Engineer: The target is a DUF3077 domain-containing protein from Pseudomonas.

Target sequence: MPTLNPASSGLFSINENLGAEDALNHASDLLRGIIATAGESADCSQTAMRDMTLAVVHLAQMAKILVDGSIDSIARH

Starting minibinder: DISLEDVKELRDYLSDLIDLLKDQAKNGSKSLNKKIREALFRIMKVLRSIFGIESDEEEQRKAFEKDPEEAADNLEDAVREKIKERRKQ

Predicted starting complex, target first:
Amino acid sequence: MPTLNPASSGLFSINENLGAEDALNHASDLLRGIIATAGESADCSQTAMRDMTLAVVHLAQMAKILVDGSIDSIARH
Amino acid sequence: DISLEDVKELRDYLSDLIDLLKDQAKNGSKSLNKKIREALFRIMKVLRSIFGIESDEEEQRKAFEKDPEEAADNLEDAVREKIKERRKQ
Repeated sequence: MPTLNPASSGLFSINENLGAEDALNHASDLLRGIIATAGESADCSQTAMRDMTLAVVHLAQMAKILVDGSIDSIARH
Repeated sequence: DISLEDVKELRDYLSDLIDLLKDQAKNGSKSLNKKIREALFRIMKVLRSIFGIESDEEEQRKAFEKDPEEAADNLEDAVREKIKERRKQ
């Protein structure tokens, strides 16, 4: 069962048909966030850098989920 | 048309990035190491290929090394513009 929300009018259709483009666009947004979070912080402690890096891992995993979905969408056609 | 081969390459590069980031979290480095920077640049390059964004690789690499956040902002803007163009026709 999809976990998506009540806007069934066009959102379901958009997610299926534009899944690859939208997923890849969101992956690009996450990449920007990855770079911004992991960018140079000259005063970061080792503990803060570790916490930032773990947050970046989560962002990258989310981006990968979106890319995996776009592969499935493209492969179906 | 989005190339399935390019998107699979992006998937693989993201997997490599995730592994590198996990290793860095264990080591506690204060900044992005060189391998992570290279992984990020490869991902940006594939994204440009996926969306058909023409670029000079040497120019893009210099821009990334100078200011990675600005390079990422510019890429996001270019991706958004390409999607907007496609949706007009």

Analyst: All structures and binding effects here are model predictions, not experimental findings.

Engineer: The first round makes the binder mutations L4I, E69V and D77A. L4 rests on target I71 and I74, E69 on target A36, and D77 has no steady partner. What happens?

Analyst: Predicted binding is greatly reduced, so the starting design remains the parent. I4 adds target A75 and V69 keeps A36, while binder R87 loses its salt bridge to target E21. These small shifts don't readily explain so large a drop.

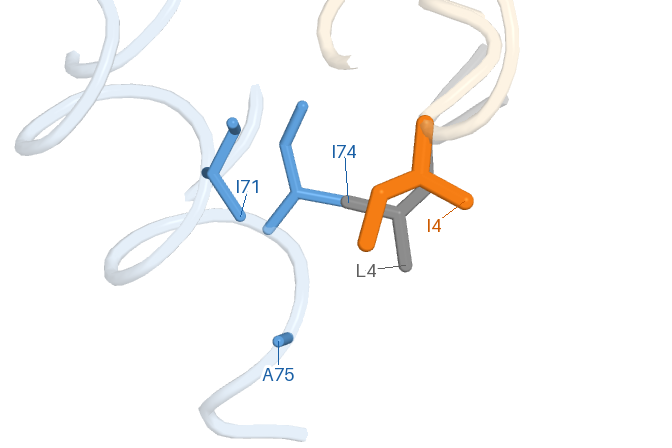
L4I beside target I71, I74 and A75, with the old side chain gray, the new one orange and target residues blue. These views use one predicted model apiece and draw its polar contacts as dashes; the text counts only contacts that most of the models share.

Engineer: What about L14V, L47I and E76H? L14 lies against target A63, K64 and V67, and L47 against S28. E76 forms a salt bridge with target R32 but sits near the like-charged D29.

Analyst: Predicted binding is about unchanged, and the parent stays. V14 keeps only target K64, and I47 grazes S28 and L31. H76 lies along target N25, D29 and R32 and hydrogen-bonds to S28. That bond and relief from charge repulsion may offset the thinner packing.

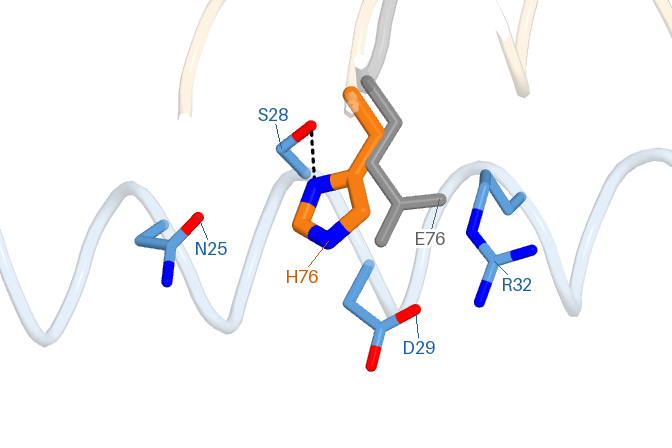
E76H with target N25, S28, D29 and R32.

Engineer: Next come K22Y, L75F and R86I. K22 contacts target V57, L75 brushes L31, and R86 pairs with E21.

Analyst: The variant ranks far worse and is dropped. Y22 keeps target V57 and hydrogen-bonds to Q61, while F75 only skims S28. Isoleucine cannot form a salt bridge, and binder R87 also lets go of target E21. Leaving that acid without either arginine may contribute.

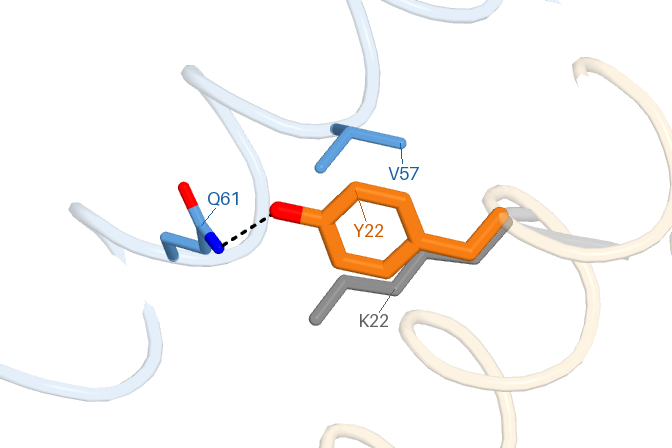
K22Y with target V57 and Q61.

Engineer: And M44F, E69I and L75I? M44 lightly touches target L31 and I35, E69 meets A36, and L75 grazes L31.

Analyst: That is a large predicted loss, so none is kept. F44 settles on target L31 and I35, and I69 on I35 and A36, while I75 has no steady contact. Elsewhere, binder L14 loses target K64 and binder R87 its bridge to E21. The added bulk around I35 may unsettle the wider fit.

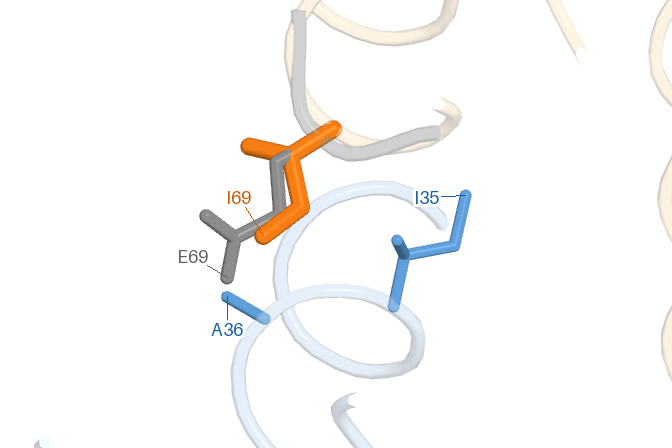
E69I with target I35 and A36.

Engineer: How do I18L, L32A and L47S fare? I18 sits against target A60, Q61 and K64, binder L32 against target A38, and L47 against S28.

Analyst: They rank far worse and are discarded. The binder has no reliable placement, so new contacts can't be read. Alanine and serine both remove hydrophobic bulk, a plausible cause, though the effect of I18L can't be separated.

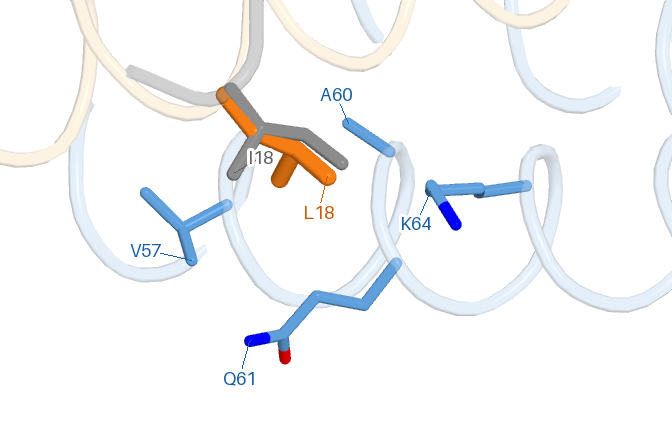
I18L with target V57, A60, Q61 and K64.

Engineer: Take V7Y and L21M, both in the first helix. V7 nestles against target L24 and I71, and L21 against T53, V56 and V57.

Analyst: Predicted binding is much weaker, and the parent stands. The binding arrangement becomes uncertain. Tyrosine may be too large for the valine's space, and flexible methionine may fit less snugly than leucine.

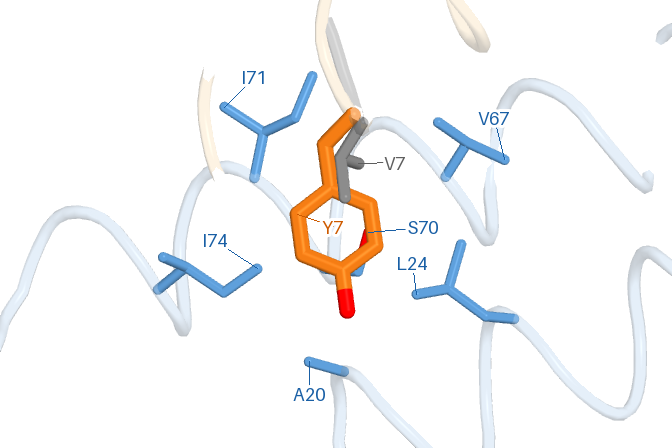
V7Y laid onto the parent's pose, near target L24, V67, I71 and I74.

Engineer: What of L14R and S31R? L14 covers target A63, K64 and V67, while S31 just reaches M49.

Analyst: The pair is predicted to be very harmful and is left behind. No dependable complex emerges. R14 would put a positive charge on a largely nonpolar patch beside target K64, which looks unfavorable, although S31R could also matter.

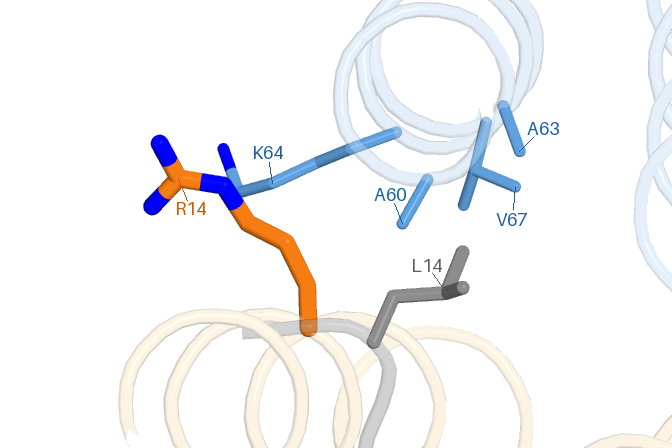
L14R laid onto the parent's pose, near target A60, A63, K64 and V67.

Engineer: Now I2V, P68A and A72R. I2, ahead of the first helix, contacts target E21, L24 and I74. In the fourth helix, P68 skims target I35 and A72 fits against R32 and I35.

Analyst: Predicted binding is reduced, so the parent holds. V2 retains only target I74, A68 still skims I35, and R72 merely brushes A36 and E40. The binder shifts, gaining contacts at target N25, I34 and I35 but losing some at A36, T53 and V57. A long positive side chain may not fit where alanine sat beside target R32.

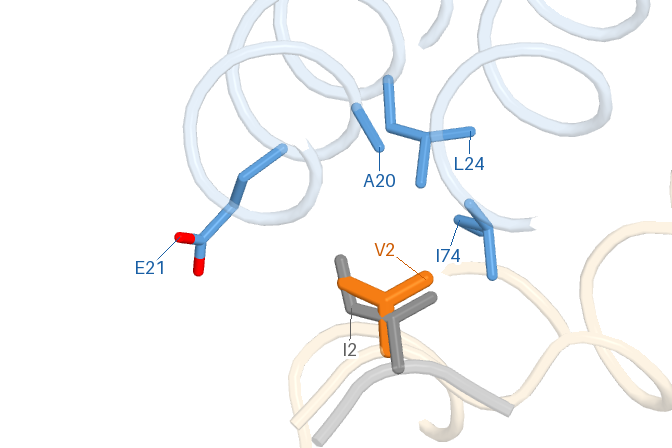
I2V with target A20, E21, L24 and I74.

Engineer: Consider I2L, V7I and L40V. I2 touches target E21, L24 and I74, V7 touches L24 and I71, and L40 touches I35.

Analyst: This set ranks far worse and isn't carried forward. The binder's position is too uncertain to assign contacts. Even conservative swaps alter branching and reach, which might spoil a close fit, but no single cause stands out.

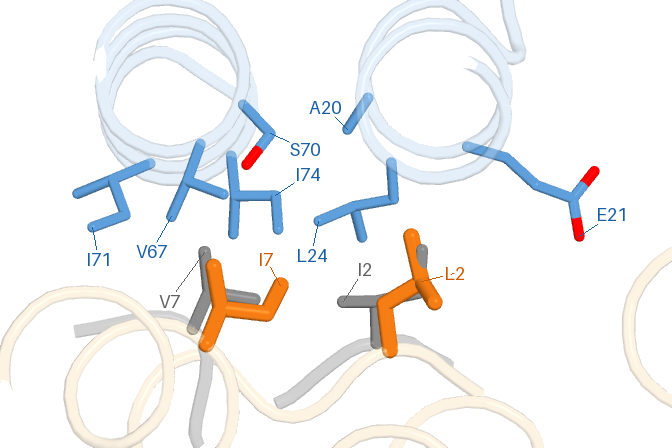
V7I and I2L with target E21, L24, I71 and I74.

Engineer: What do K8R and L40F do? K8 leans on target I71, and L40 on target I35.

Analyst: They bring a large predicted loss, again without a trustworthy placement, and are dropped. Both variants with a replacement for L40 fare badly, so leucine may suit that space, though each carries other mutations.

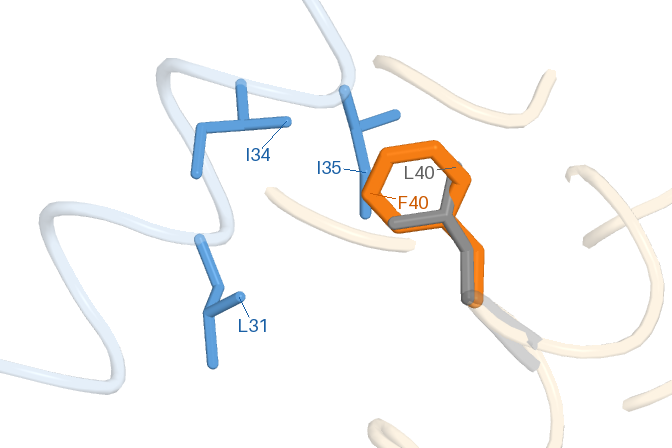
L40F with target L31, I34 and I35.

Engineer: How about L47F and E76K? L47, in the second helix, meets target S28. E76, in the fourth, bridges to target R32 while lying close to D29.

Analyst: Predicted binding is improved, and this becomes the parent. F47 spreads over target A27, S28 and L31. K76 still lies against target D29 and R32, but its salt bridge is now with D29. The ring probably fills the space better, and lysine turns a repulsion into an attraction. Their separate shares are unknown.

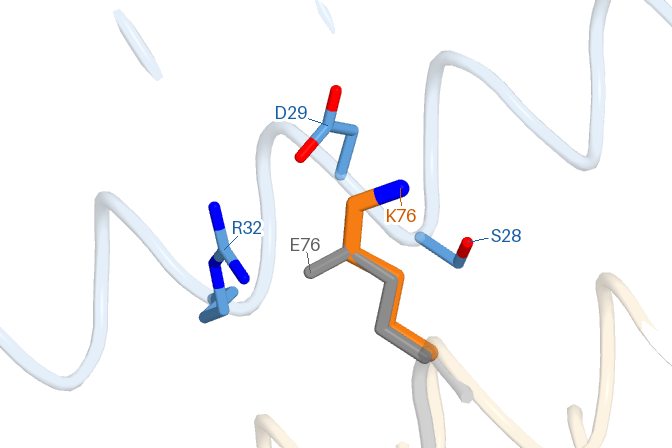
E76K with target S28, D29 and R32.

Engineer: From there, L21F, F47I and E69W? L21 contacts target V56 and V57, and F47 covers A27, S28 and L31. E69 rests on target A36, near the like-charged E40.

Analyst: Predicted binding is far weaker, so the parent stays. F21 reaches target I34, A38, T53 and V56, and W69 meets I35 and A36, but I47 keeps only S28. Binder L14 and I18 lose target K64, and binder Q24 loses T53. The new rings may displace the first helix while position 47 loses coverage.

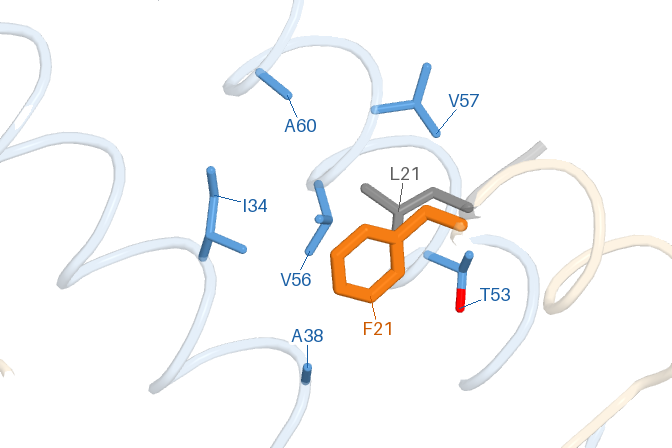
L21F with target I34, A38, T53, V56 and V57.

Engineer: What about L4F and R11H? L4 sits on target I71 and I74, and R11 on I71.

Analyst: The design ranks far worse and is set aside. F4 keeps the same partners, while H11 contacts target K64 and I71 and hydrogen-bonds to D68. Binder S15 also gains a hydrogen bond to target K64, but binder K8 loses target I71 and Q24 loses T53. The contacts don't account for a drop this size.

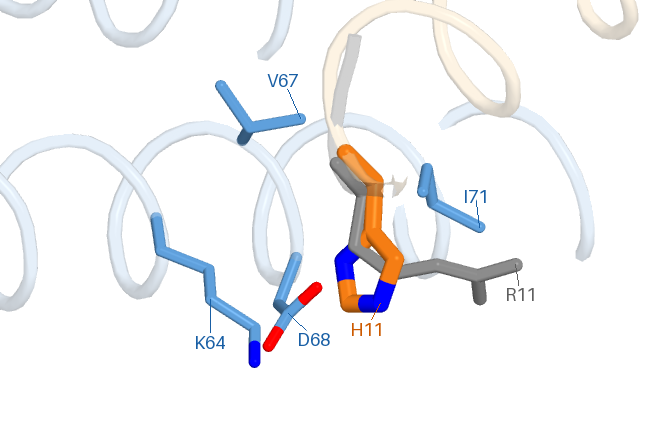
R11H with target K64, V67, D68 and I71.

Engineer: Next are L4I, N33M and V79I. L4 touches target I71 and I74, N33 has no steady partner, and V79 grazes N25 and S28.

Analyst: This is a predicted gain, and all three enter the parent. I4 lies on target I74 and A75, M33 stays clear of the target, and I79 still grazes N25 and S28. The contacts explain little; methionine might help by favoring a helix more than asparagine does. L4I also appears in the first round's predicted loss, so it can't be credited alone.

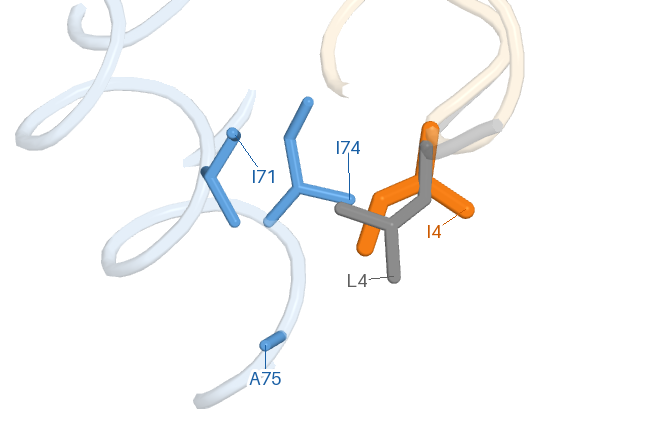
L4I with target I71, I74 and A75.

Engineer: And D1H, E69V and I79V? D1 brushes target N17, E69 rests on A36, and I79 skims N25 and S28.

Analyst: Together they are predicted to be harmless but no help, so the parent is retained. H1 has no steady contact, V69 and V79 keep their positions' partners, and binder K76 slips off target R32. These light contacts seem tolerant, suggesting that the previous gain doesn't depend on I79.

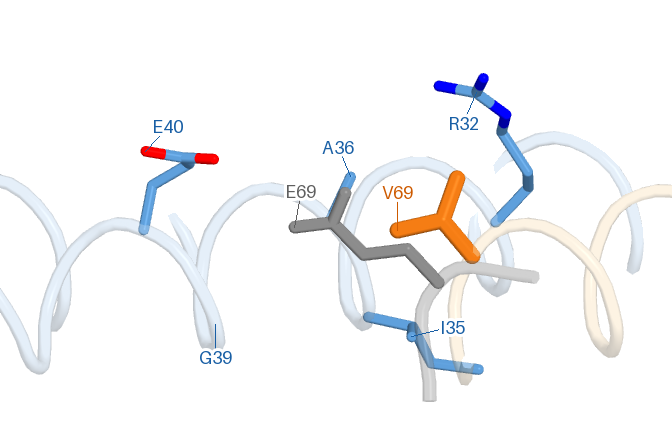
E69V with target R32, I35, A36 and E40.

Engineer: How do V7I and F47S compare? V7 lies against target L24 and I71, and F47 against A27, S28 and L31.

Analyst: Predicted binding is sharply reduced, and neither is kept. I7 holds the same partners, but S47 only grazes target L31. Binder I2 loses target I74, though binder L40 gains target A38 and I79 closes on S28. Serine probably leaves a gap, consistent with the L47S round, but V7I also features in an earlier large predicted loss.

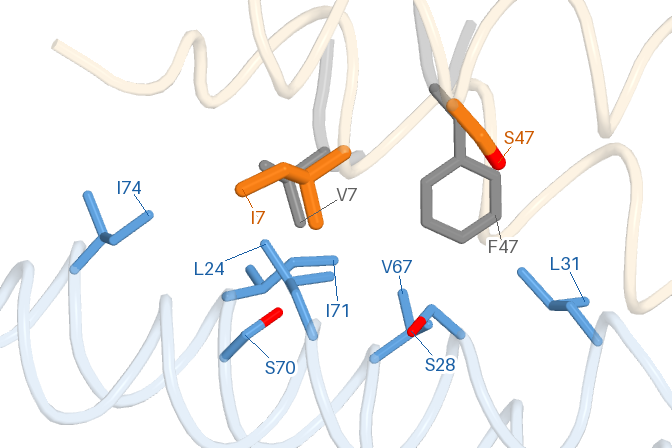
V7I and F47S with target L24, S28, L31 and I71.

Engineer: What about E69A, A72V and K76V? E69 meets target A36, A72 meets R32 and I35, and K76 lies against R32 and bridges to D29.

Analyst: The variant ranks worse, leaving the parent in place. A69 just skims target I35, V72 contacts L31, R32 and I35, and V76 contacts S28, D29 and R32 without a salt bridge. Target R32 gains a bridge from binder D77 but also has the like-charged binder R80 nearby. Losing the pairing with D29 is one plausible cost.

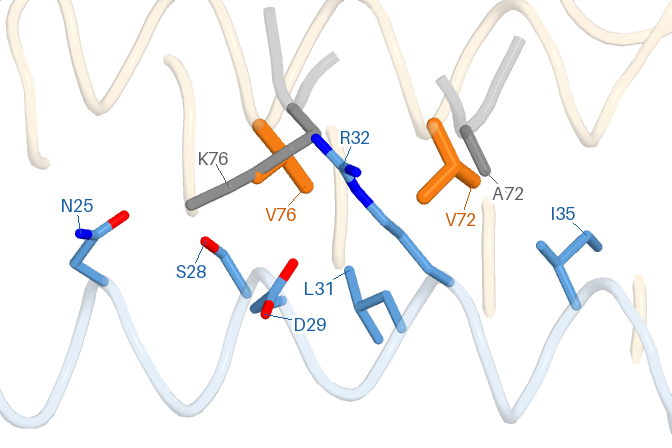
K76V and A72V with target S28, D29, L31, R32 and I35.

Engineer: Which design is best overall?

Analyst: The one from round fourteen, carrying L4I, N33M, L47F, E76K and V79I. Its predicted binding is much stronger than the starting design's, and its interface is modelled with confidence.

Final minibinder: DISIEDVKELRDYLSDLIDLLKDQAKNGSKSLMKKIREALFRIMKVFRSIFGIESDEEEQRKAFEKDPEEAADNLKDAIREKIKERRKQ

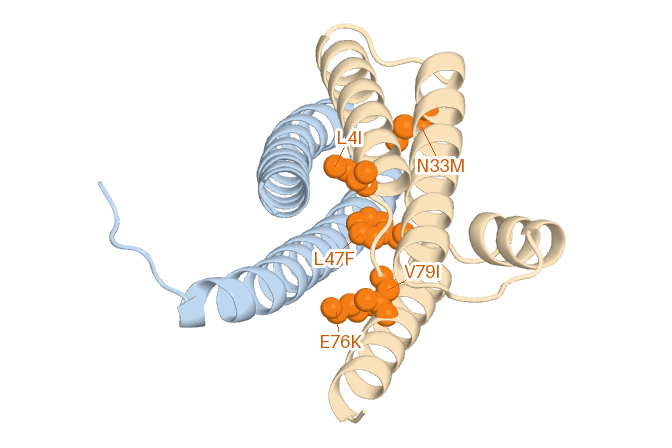
The final complex, with the target pale blue, the binder pale orange and side chains that differ from the start as orange spheres.

Engineer: So what does this target want from a binder?

Analyst: The predictions favor a closely fitted hydrophobic face bordered by matched charges, though every round combines mutations, so individual preferences are inferred. Aliphatic binder residues I2, I4, V7, L10, L14, I18 and L21 cover target L24 and the surface from V56 to A75. Binder L40, I43 and M44 cover target L31 and I35, with a large ring at 47 over A27, S28 and L31, and F51 on target L24.

Along the fourth helix, they favor a small residue at 72, D73 paired with target R32, K76 with target D29, and R86 and R87 with the acidic patch at target E21 and D22. Binder positions 1, 69 and 79 appear to tolerate modest changes.

They disfavor serine at binder position 47, arginine at 14 or 72, and loss of the arginine at 86. Variants adding aromatic bulk at 4, 7, 21, 40 or 44 also rank far worse, even where the ring makes new contacts.